# Substitutions in a minibinder directed at ribosomal protein uL16

The target is large ribosomal subunit protein uL16 of Burkholderia mallei: MLQPKRRKYRKEQKGRNTGIATRGNAVSFGEFGLKAVGRGRLTARQIEAARRAMTRHIKRGGRIWIRIFPDKPISQKPAEVRMGNGKGNPEYYVAEIQPGKMLYEMDGVSEELAREAFRLAAAKLPLKTTFIVRQLGA

The starting design is a 67-residue minibinder: DEIILYILNTVVNLILDYPKDKFIVYNGFKIIKELIKAATDEKNKEFIIKQAKFLIIYVKEVEEDDQ

Predicted structure:
């Protein structure tokens, strides 16, 4: 008679940012990419600040693609109540980033310009990144 | 649908550049809704939807900062 398996796993580990990016880990739109090496959370403001840094650097020279989306809300403590009651909390949104996640892509510029633009963008982000060139066959 | 994704990129960057301009934001989201309908590849449709969600979040945060 086959032995029964152990009882069901307890793998409900909410709020943990674990694993390796299995989607969005390759250059899909542009020629160059900025890929996460580290792990972390990016706010919508950080994502936009990095985009603006790159846009200012390349001006009208190319295109920038955003590959990350801040879909996790972060609640702040109720900061103030001017009417004596608890009321609405400011919320900030974050993207949970795993190693290997493509953050941005760029096209229409030289490799040198893309590297510098991505360097400026990475300075706005709280995690380690690496520069990727789109792989072509042969 | 490369043309759809190209148009999406332009509209997304335009909204992000002018998140307080109600004309740009309103018409930009109208265009994005049409891009979702026009997309034939499910992965592309999913990408467009994710871009739209990011824009909604960012525009809302900018508006709340003005209060």
């Amino acid at each position: 008679m086959l032995q029964p398996k152990r009882r069901k796993y307890r793998k409900e580990q909410k709020g943990r940012n674990t694993g390796i990016a299995t989607r969005g880990n390759a250059v899909s739109f542009g020629e160059f990419g900025l890929k996460a090496v580290g792990r972390g959370r990016l706010t919508a403001r950080q994502i936009e600040a990095a985009r603006r840094a790159m846009t200012r650097h390349i001006k009208r020279g190319g295109r920038i693609w955003i590959r990350i989306f801040p879909d996790k809300p972060i609640s702040q403590k109720p900061a103030e109540v001017r009417m004596g009651n608890g009321k609405g909390n400011p919320e900030y949104y974050v993207a949970e980033i795993q190693p290997g996640k493509m953050l941005y892509e760029m096209d229409g510029v030289s490799e040198e310009l893309a590297r510098e633009a991505f360097r400026l963008a990475a300075a706005k982000l709280p995690l380690k990144t690496t520069f990727i060139v789109r792989q072509l066959g042969a | 649908d490369e043309i759809i994704l190209y148009i999406l990129n332009t509209v997304v960057n335009l909204i992000l550049d002018y998140p307080k301009d109600k004309f740009i934001v309103y018409n930009g989201f109208k265009i994005i809704k049409e891009l979702i309908k026009a997309a034939t590849d499910e992965k592309n449709k999913e990408f467009i939807i994710k871009q739209a969600k990011f824009l909604i979040i960012y525009v809302k945060e900018v508006e709340e900062d003005d209060q």

The site combines a target helix bearing A44, R45, I47, E48 and R51, a strand running from R63 to I66, and the nearby rings of F29, F69, P70 and Y93. It offers nonpolar surface and exposed backbone, bordered by arginines. Helix 1 of the binder lies against target R51 and the strand, while helix 3 reaches from target F29 and F69 to R45.

All structures and binding changes described here are computed predictions, not measurements. Each trial modifies the parent, the best design up to that point.

## 1. F47->Y

Binder F47, in helix 3, rests against target F29 and F69. F47->Y makes predicted binding essentially no different, and the parent stands. The tyrosine exchanges target F69 for W65 and hydrogen-bonds to the I66 backbone. Binder L5 and N9 meanwhile lose contacts with the strand, which may cancel the gain.

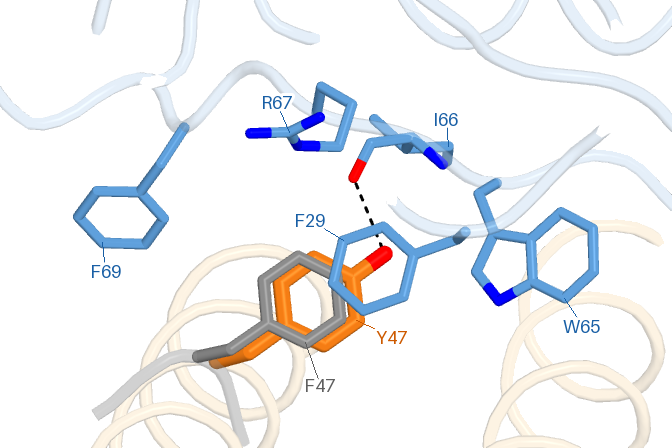
F47->Y, with the old side chain in gray, the new one in orange, and target F29, W65, I66, R67 and F69 in blue. In every panel, a dashed line is a polar contact in that particular model; the text goes by what most predictions agree on, which may be fewer bonds.

## 2. E46->P and I57->M

Both substitutions fall in helix 3, where E46 has no stable partner and I57 touches target P70 and Y93. The prediction for the pair is worse binding, and it is discarded. M57 keeps only target Y93, and P46 makes no contact. Proline lacks the amide hydrogen that a helix uses, so it may disturb helix 3, although its effect is not isolated.

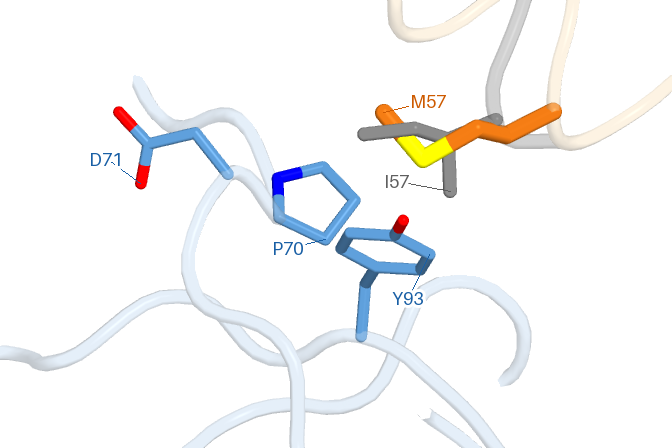
I57->M beside target P70, D71 and Y93.

## 3. N13->H

Binder N13, in helix 1, hydrogen-bonds to target R51. There is reason to expect that N13->H strengthens binding, and this design becomes the parent. Histidine preserves the bond, lies against target R51 and I64, and adds a hydrogen bond to the I64 backbone. Its ring, with two polar nitrogens, probably helps by bridging the target's helix and strand.

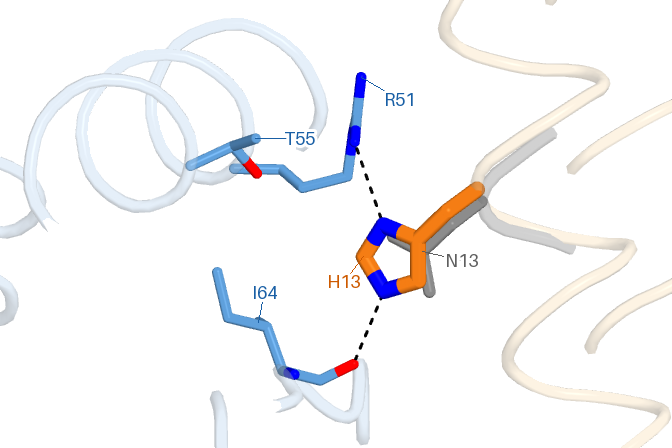
N13->H beside target R51, T55 and I64.

## 4. Y6->R, H13->K, L14->I and Q51->Y

In the parent, Y6 touches target R63 and W65, H13 bridges R51 and I64, L14 has no partner, and Q51 meets F69 and the I66 backbone. Together the substitutions leave predicted binding about the same, and none is kept. K13 turns to target T55 and the K59 backbone, while R6 sits near the like charge of target R63. Y51 retains the backbone bond and adds packing against target I66, so gains and losses may balance.

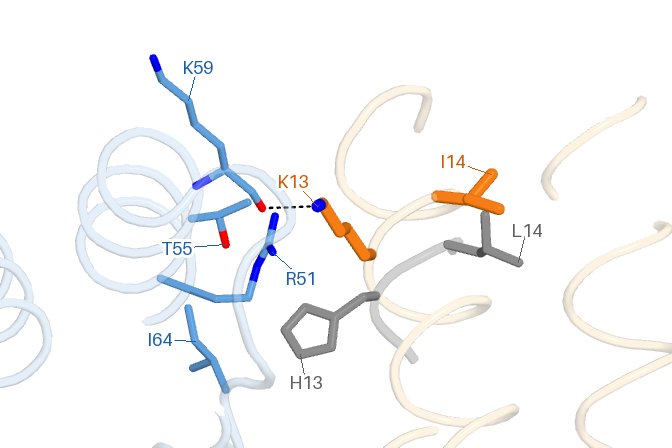
H13->K and L14->I with target R51, T55, K59 and I64.

## 5. K43->E, F47->Y, Q51->L and L55->V

Within helix 3, F47 touches target F29 and F69, Q51 meets F69 and the I66 backbone, and K43 and L55 make no lasting contact. The computed verdict is better binding, and all four are carried forward. Y47 contacts target F29, W65 and F69 and takes over the bond to I66, while L51 lies against I66 and F69. Since F47->Y alone is neutral in trial 1, the tyrosine may benefit from a nonpolar neighbour, but no single substitution can be credited.

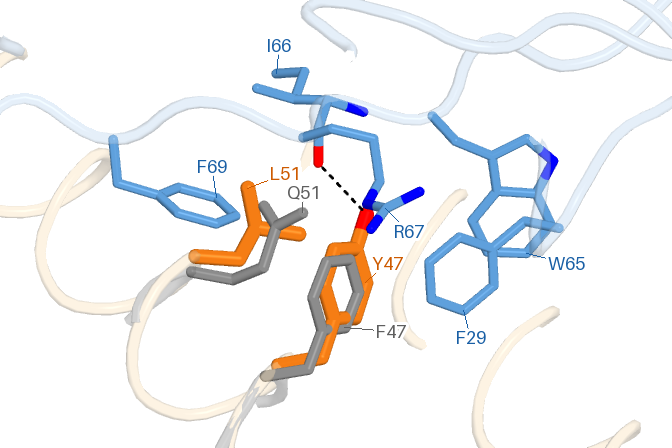
F47->Y and Q51->L with target F29, W65, I66, R67 and F69.

## 6. Y6->R, V12->A, Y47->F and L51->Y

Binder Y6 touches target R63, V12 has no partner, and Y47 and L51 cover the patch around target I66 and F69. Binding is expected to be neither stronger nor weaker, so the parent remains. F47 gives up the backbone bond but touches target T22, F29 and F69, and Y51 keeps the leucine's partners. R6 meets target W65 while approaching the positive R63. Retained nonpolar packing may explain the tolerance.

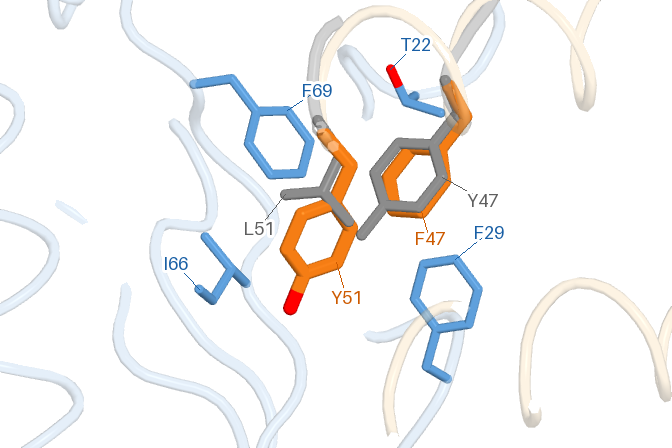
Y47->F and L51->Y, with the old binder superposed on the new pose, beside target T22, F29, I66 and F69.

## 7. H13->L and Y47->V

Binder H13 and Y47 each pack against the target and bond to its backbone, at I64 and I66 respectively. Replacing both makes predicted binding much weaker, and the pair is rejected. The binder cannot be placed reliably, so its new contacts are unknown. Neither new side chain can hydrogen-bond, which suggests that both helices lose an anchor.

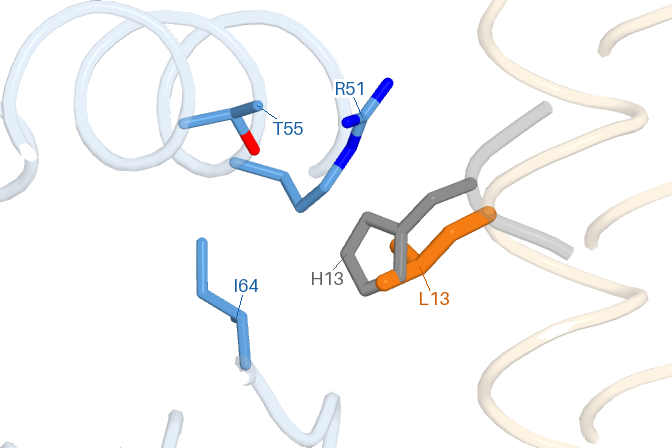
H13->L with target R51, T55 and I64.

## 8. Y47->F, L51->Y and I56->M

Binder Y47 bonds to the target I66 backbone, L51 touches I66 and F69, and I56 has no stable contact. The prediction is no real difference, and the parent is retained. F47 keeps target F29, W65 and F69 as partners, and Y51 now supplies the backbone bond, although the salt bridges to target R45 disappear. It seems that either position can provide the bond to I66.

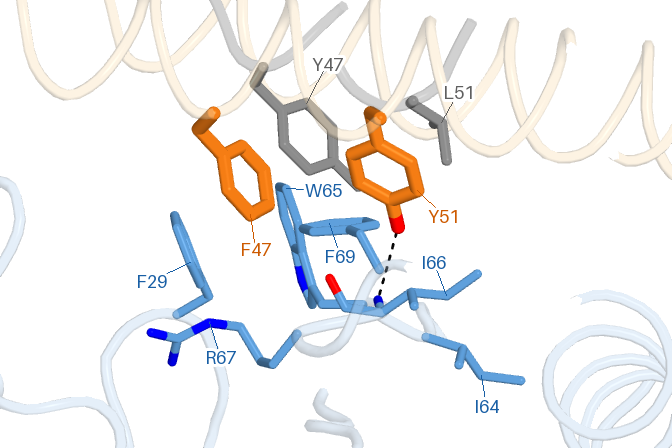
Y47->F and L51->Y with target F29, I64, W65, I66, R67 and F69.

## 9. Y47->V, L51->Y and E61->F

Binder Y47 and L51 cover the target's aromatic patch, while E61, farther along helix 3, forms a salt bridge with target R45. There is reason to expect far weaker binding from this set, which is dropped. V47 has no stable contact, and F61 touches R45 without pairing its charge. Y51 bonds to target I66 as in trial 8, so the shortened side chain at 47, the lost carboxylate, or both are the likelier causes.

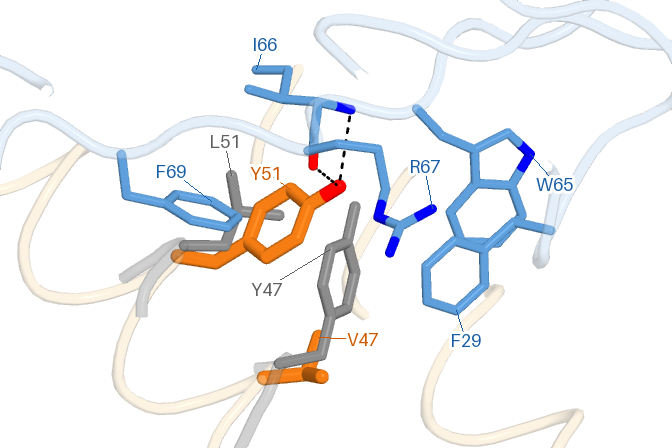
L51->Y and Y47->V with target F29, W65, I66, R67 and F69.

## 10. L8->A, K20->L and K53->R

Binder L8 lies in helix 1, K20 in a loop and K53 in helix 3, none in sustained contact with the target. The substitutions make modelled binding stronger, and all pass into the parent. The new residues also lack partners, and binder L51 loses its contact with target I66. The contacts do not explain the gain.

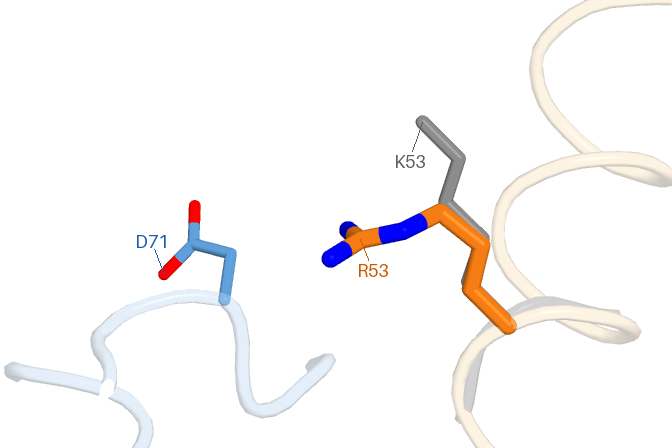
K53->R with target D71.

## 11. Y6->Q and D66->S

Binder Y6 leans on target R63, while D66, near the C terminus, has no partner. The computed result is slightly better binding, and both are kept. Q6 only grazes target R63 and W65, and S66 remains free. A ring at position 6 thus appears dispensable, but the source of the small gain is unclear.

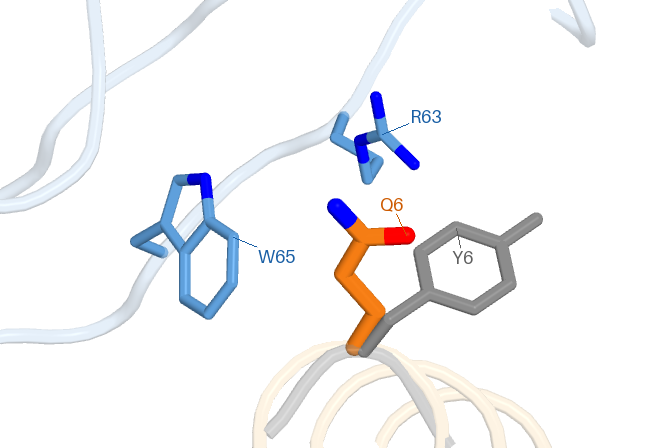
Y6->Q beside target R63 and W65.

## 12. I4->P

Binder I4 sits at the start of helix 1 without a stable target contact. I4->P is expected to strengthen binding slightly, and it is adopted. The proline makes no contact either, and binder L5 parts from target W65. A helix often tolerates proline in its first turn, but the interface shows no reason for an improvement.

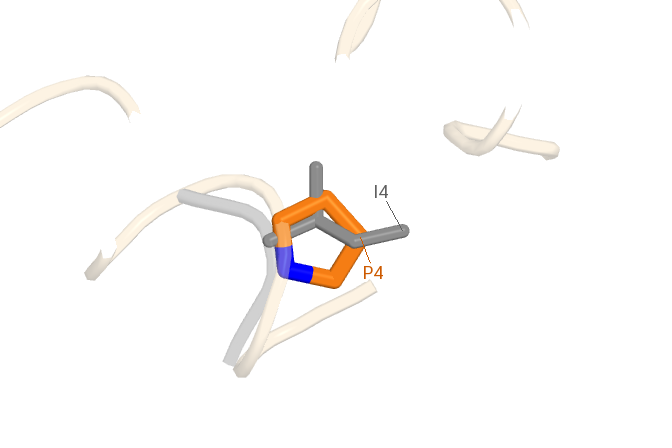
I4->P, with no target residue near enough to be drawn.

## 13. H13->E

Binder H13 still links target R51 to I64. H13->E makes predicted binding weaker, so histidine stays. Despite its complementary charge, glutamate scarcely reaches R51, and neither it nor binder N9 bonds to the I64 backbone. This isolated substitution suggests that the ring's fit and hydrogen bonding matter more here than charge.

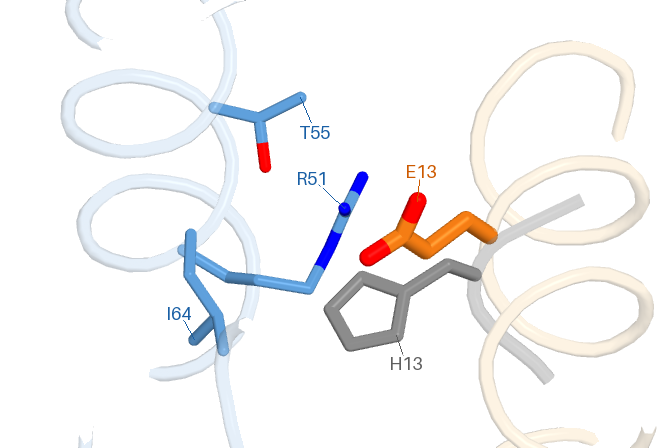
H13->E beside target R51, T55 and I64.

## 14. Q6->K, H13->D and L51->Q

In the current parent, Q6 hydrogen-bonds to target R63, H13 spans R51 and I64, and L51 touches F69. The prediction is much worse binding, and the parent stands. D13 forms a salt bridge with target R51 but leaves I64, K6 only brushes R63, and Q51 bonds to the I66 backbone. Losing histidine plausibly contributes, as may the broken salt bridge between binder E61 and target R45.

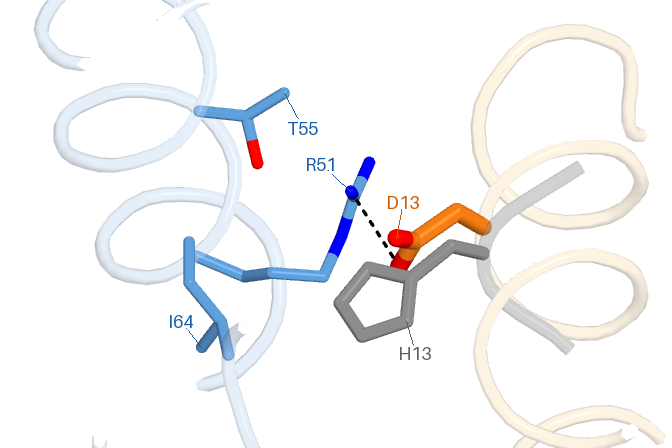
H13->D beside target R51, T55 and I64.

## 15. H13->K, E43->K and Y47->F

Binder H13 and Y47 hold the target backbone at I64 and I66, whereas E43 has no partner. There is reason to expect that this combination greatly weakens binding, and it is not kept. K13 lies against target R51 and T55, and F47 retains the aromatic contacts, but both backbone bonds are gone. K13 and F47 each appear in earlier neutral sets, always alongside Y51, so losing both bonds without that tyrosine may be the difficulty. A contribution from K43 cannot be excluded.

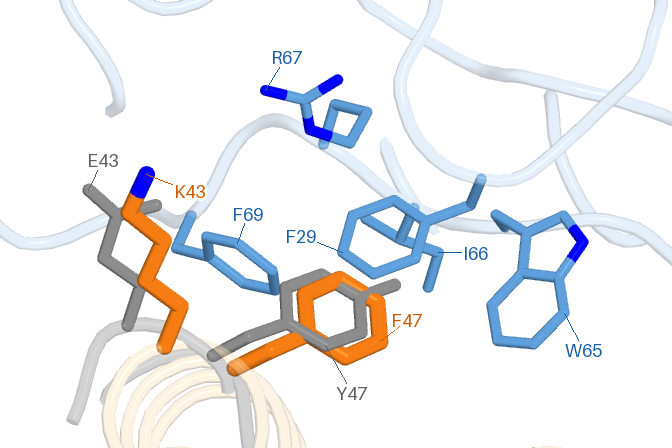
Y47->F and E43->K with target F29, W65, I66, R67 and F69.

## 16. I57->M

Binder I57, in helix 3, rests against target Y93. The computed verdict on I57->M is no appreciable difference, and isoleucine is retained. Methionine reaches both target P70 and Y93, so either nonpolar side chain seems to serve. This points to E46->P as the likelier liability in trial 2, although the parents differ.

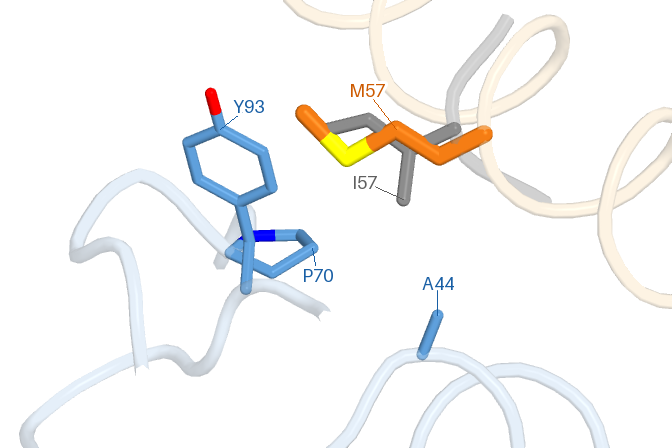
I57->M beside target A44, P70 and Y93.

## The final design and the preferences of uL16

The best design, from trial 12, has a confidently modelled interface and is predicted to bind far better than the start: DEIPLQIANTVVHLILDYPLDKFIVYNGFKIIKELIKAATDEENKEYIIKLARFVIIYVKEVEEDSQ

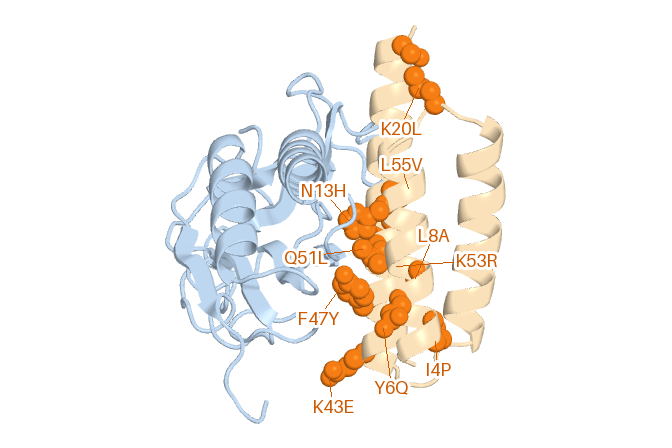
The final complex, with the target in pale blue, the binder in pale orange, and side chains that differ from the start as orange spheres.

The predictions favor a binder that hydrogen-bonds to the target strand from both contacting helices. In helix 1, histidine at position 13 has the clearest support, bridging target R51 and I64 while binder N9 also holds the I64 backbone. In helix 3, they favor an aromatic residue at 47 against target F29, W65 and F69, with a bond to the I66 backbone nearby. Binder Y47 with L51 and F47 with Y51 appear comparable.

Around these anchors, binder F54 covers target A44, I47, I66 and P70, binder L16 and Y58 rest on target E48, and position 57 accepts isoleucine or methionine. Binder D17 pairs with target R51, and binder E61 and D65 with target R45. Apart from position 57, these roles rest on modelled contacts rather than isolated substitutions.

The predictions disfavor acidic residues at 13, despite the neighbouring arginine. On the less direct evidence of combined substitutions, they also argue against valine at 47, proline at 46, and giving up the backbone bonds from positions 13 and 47 together.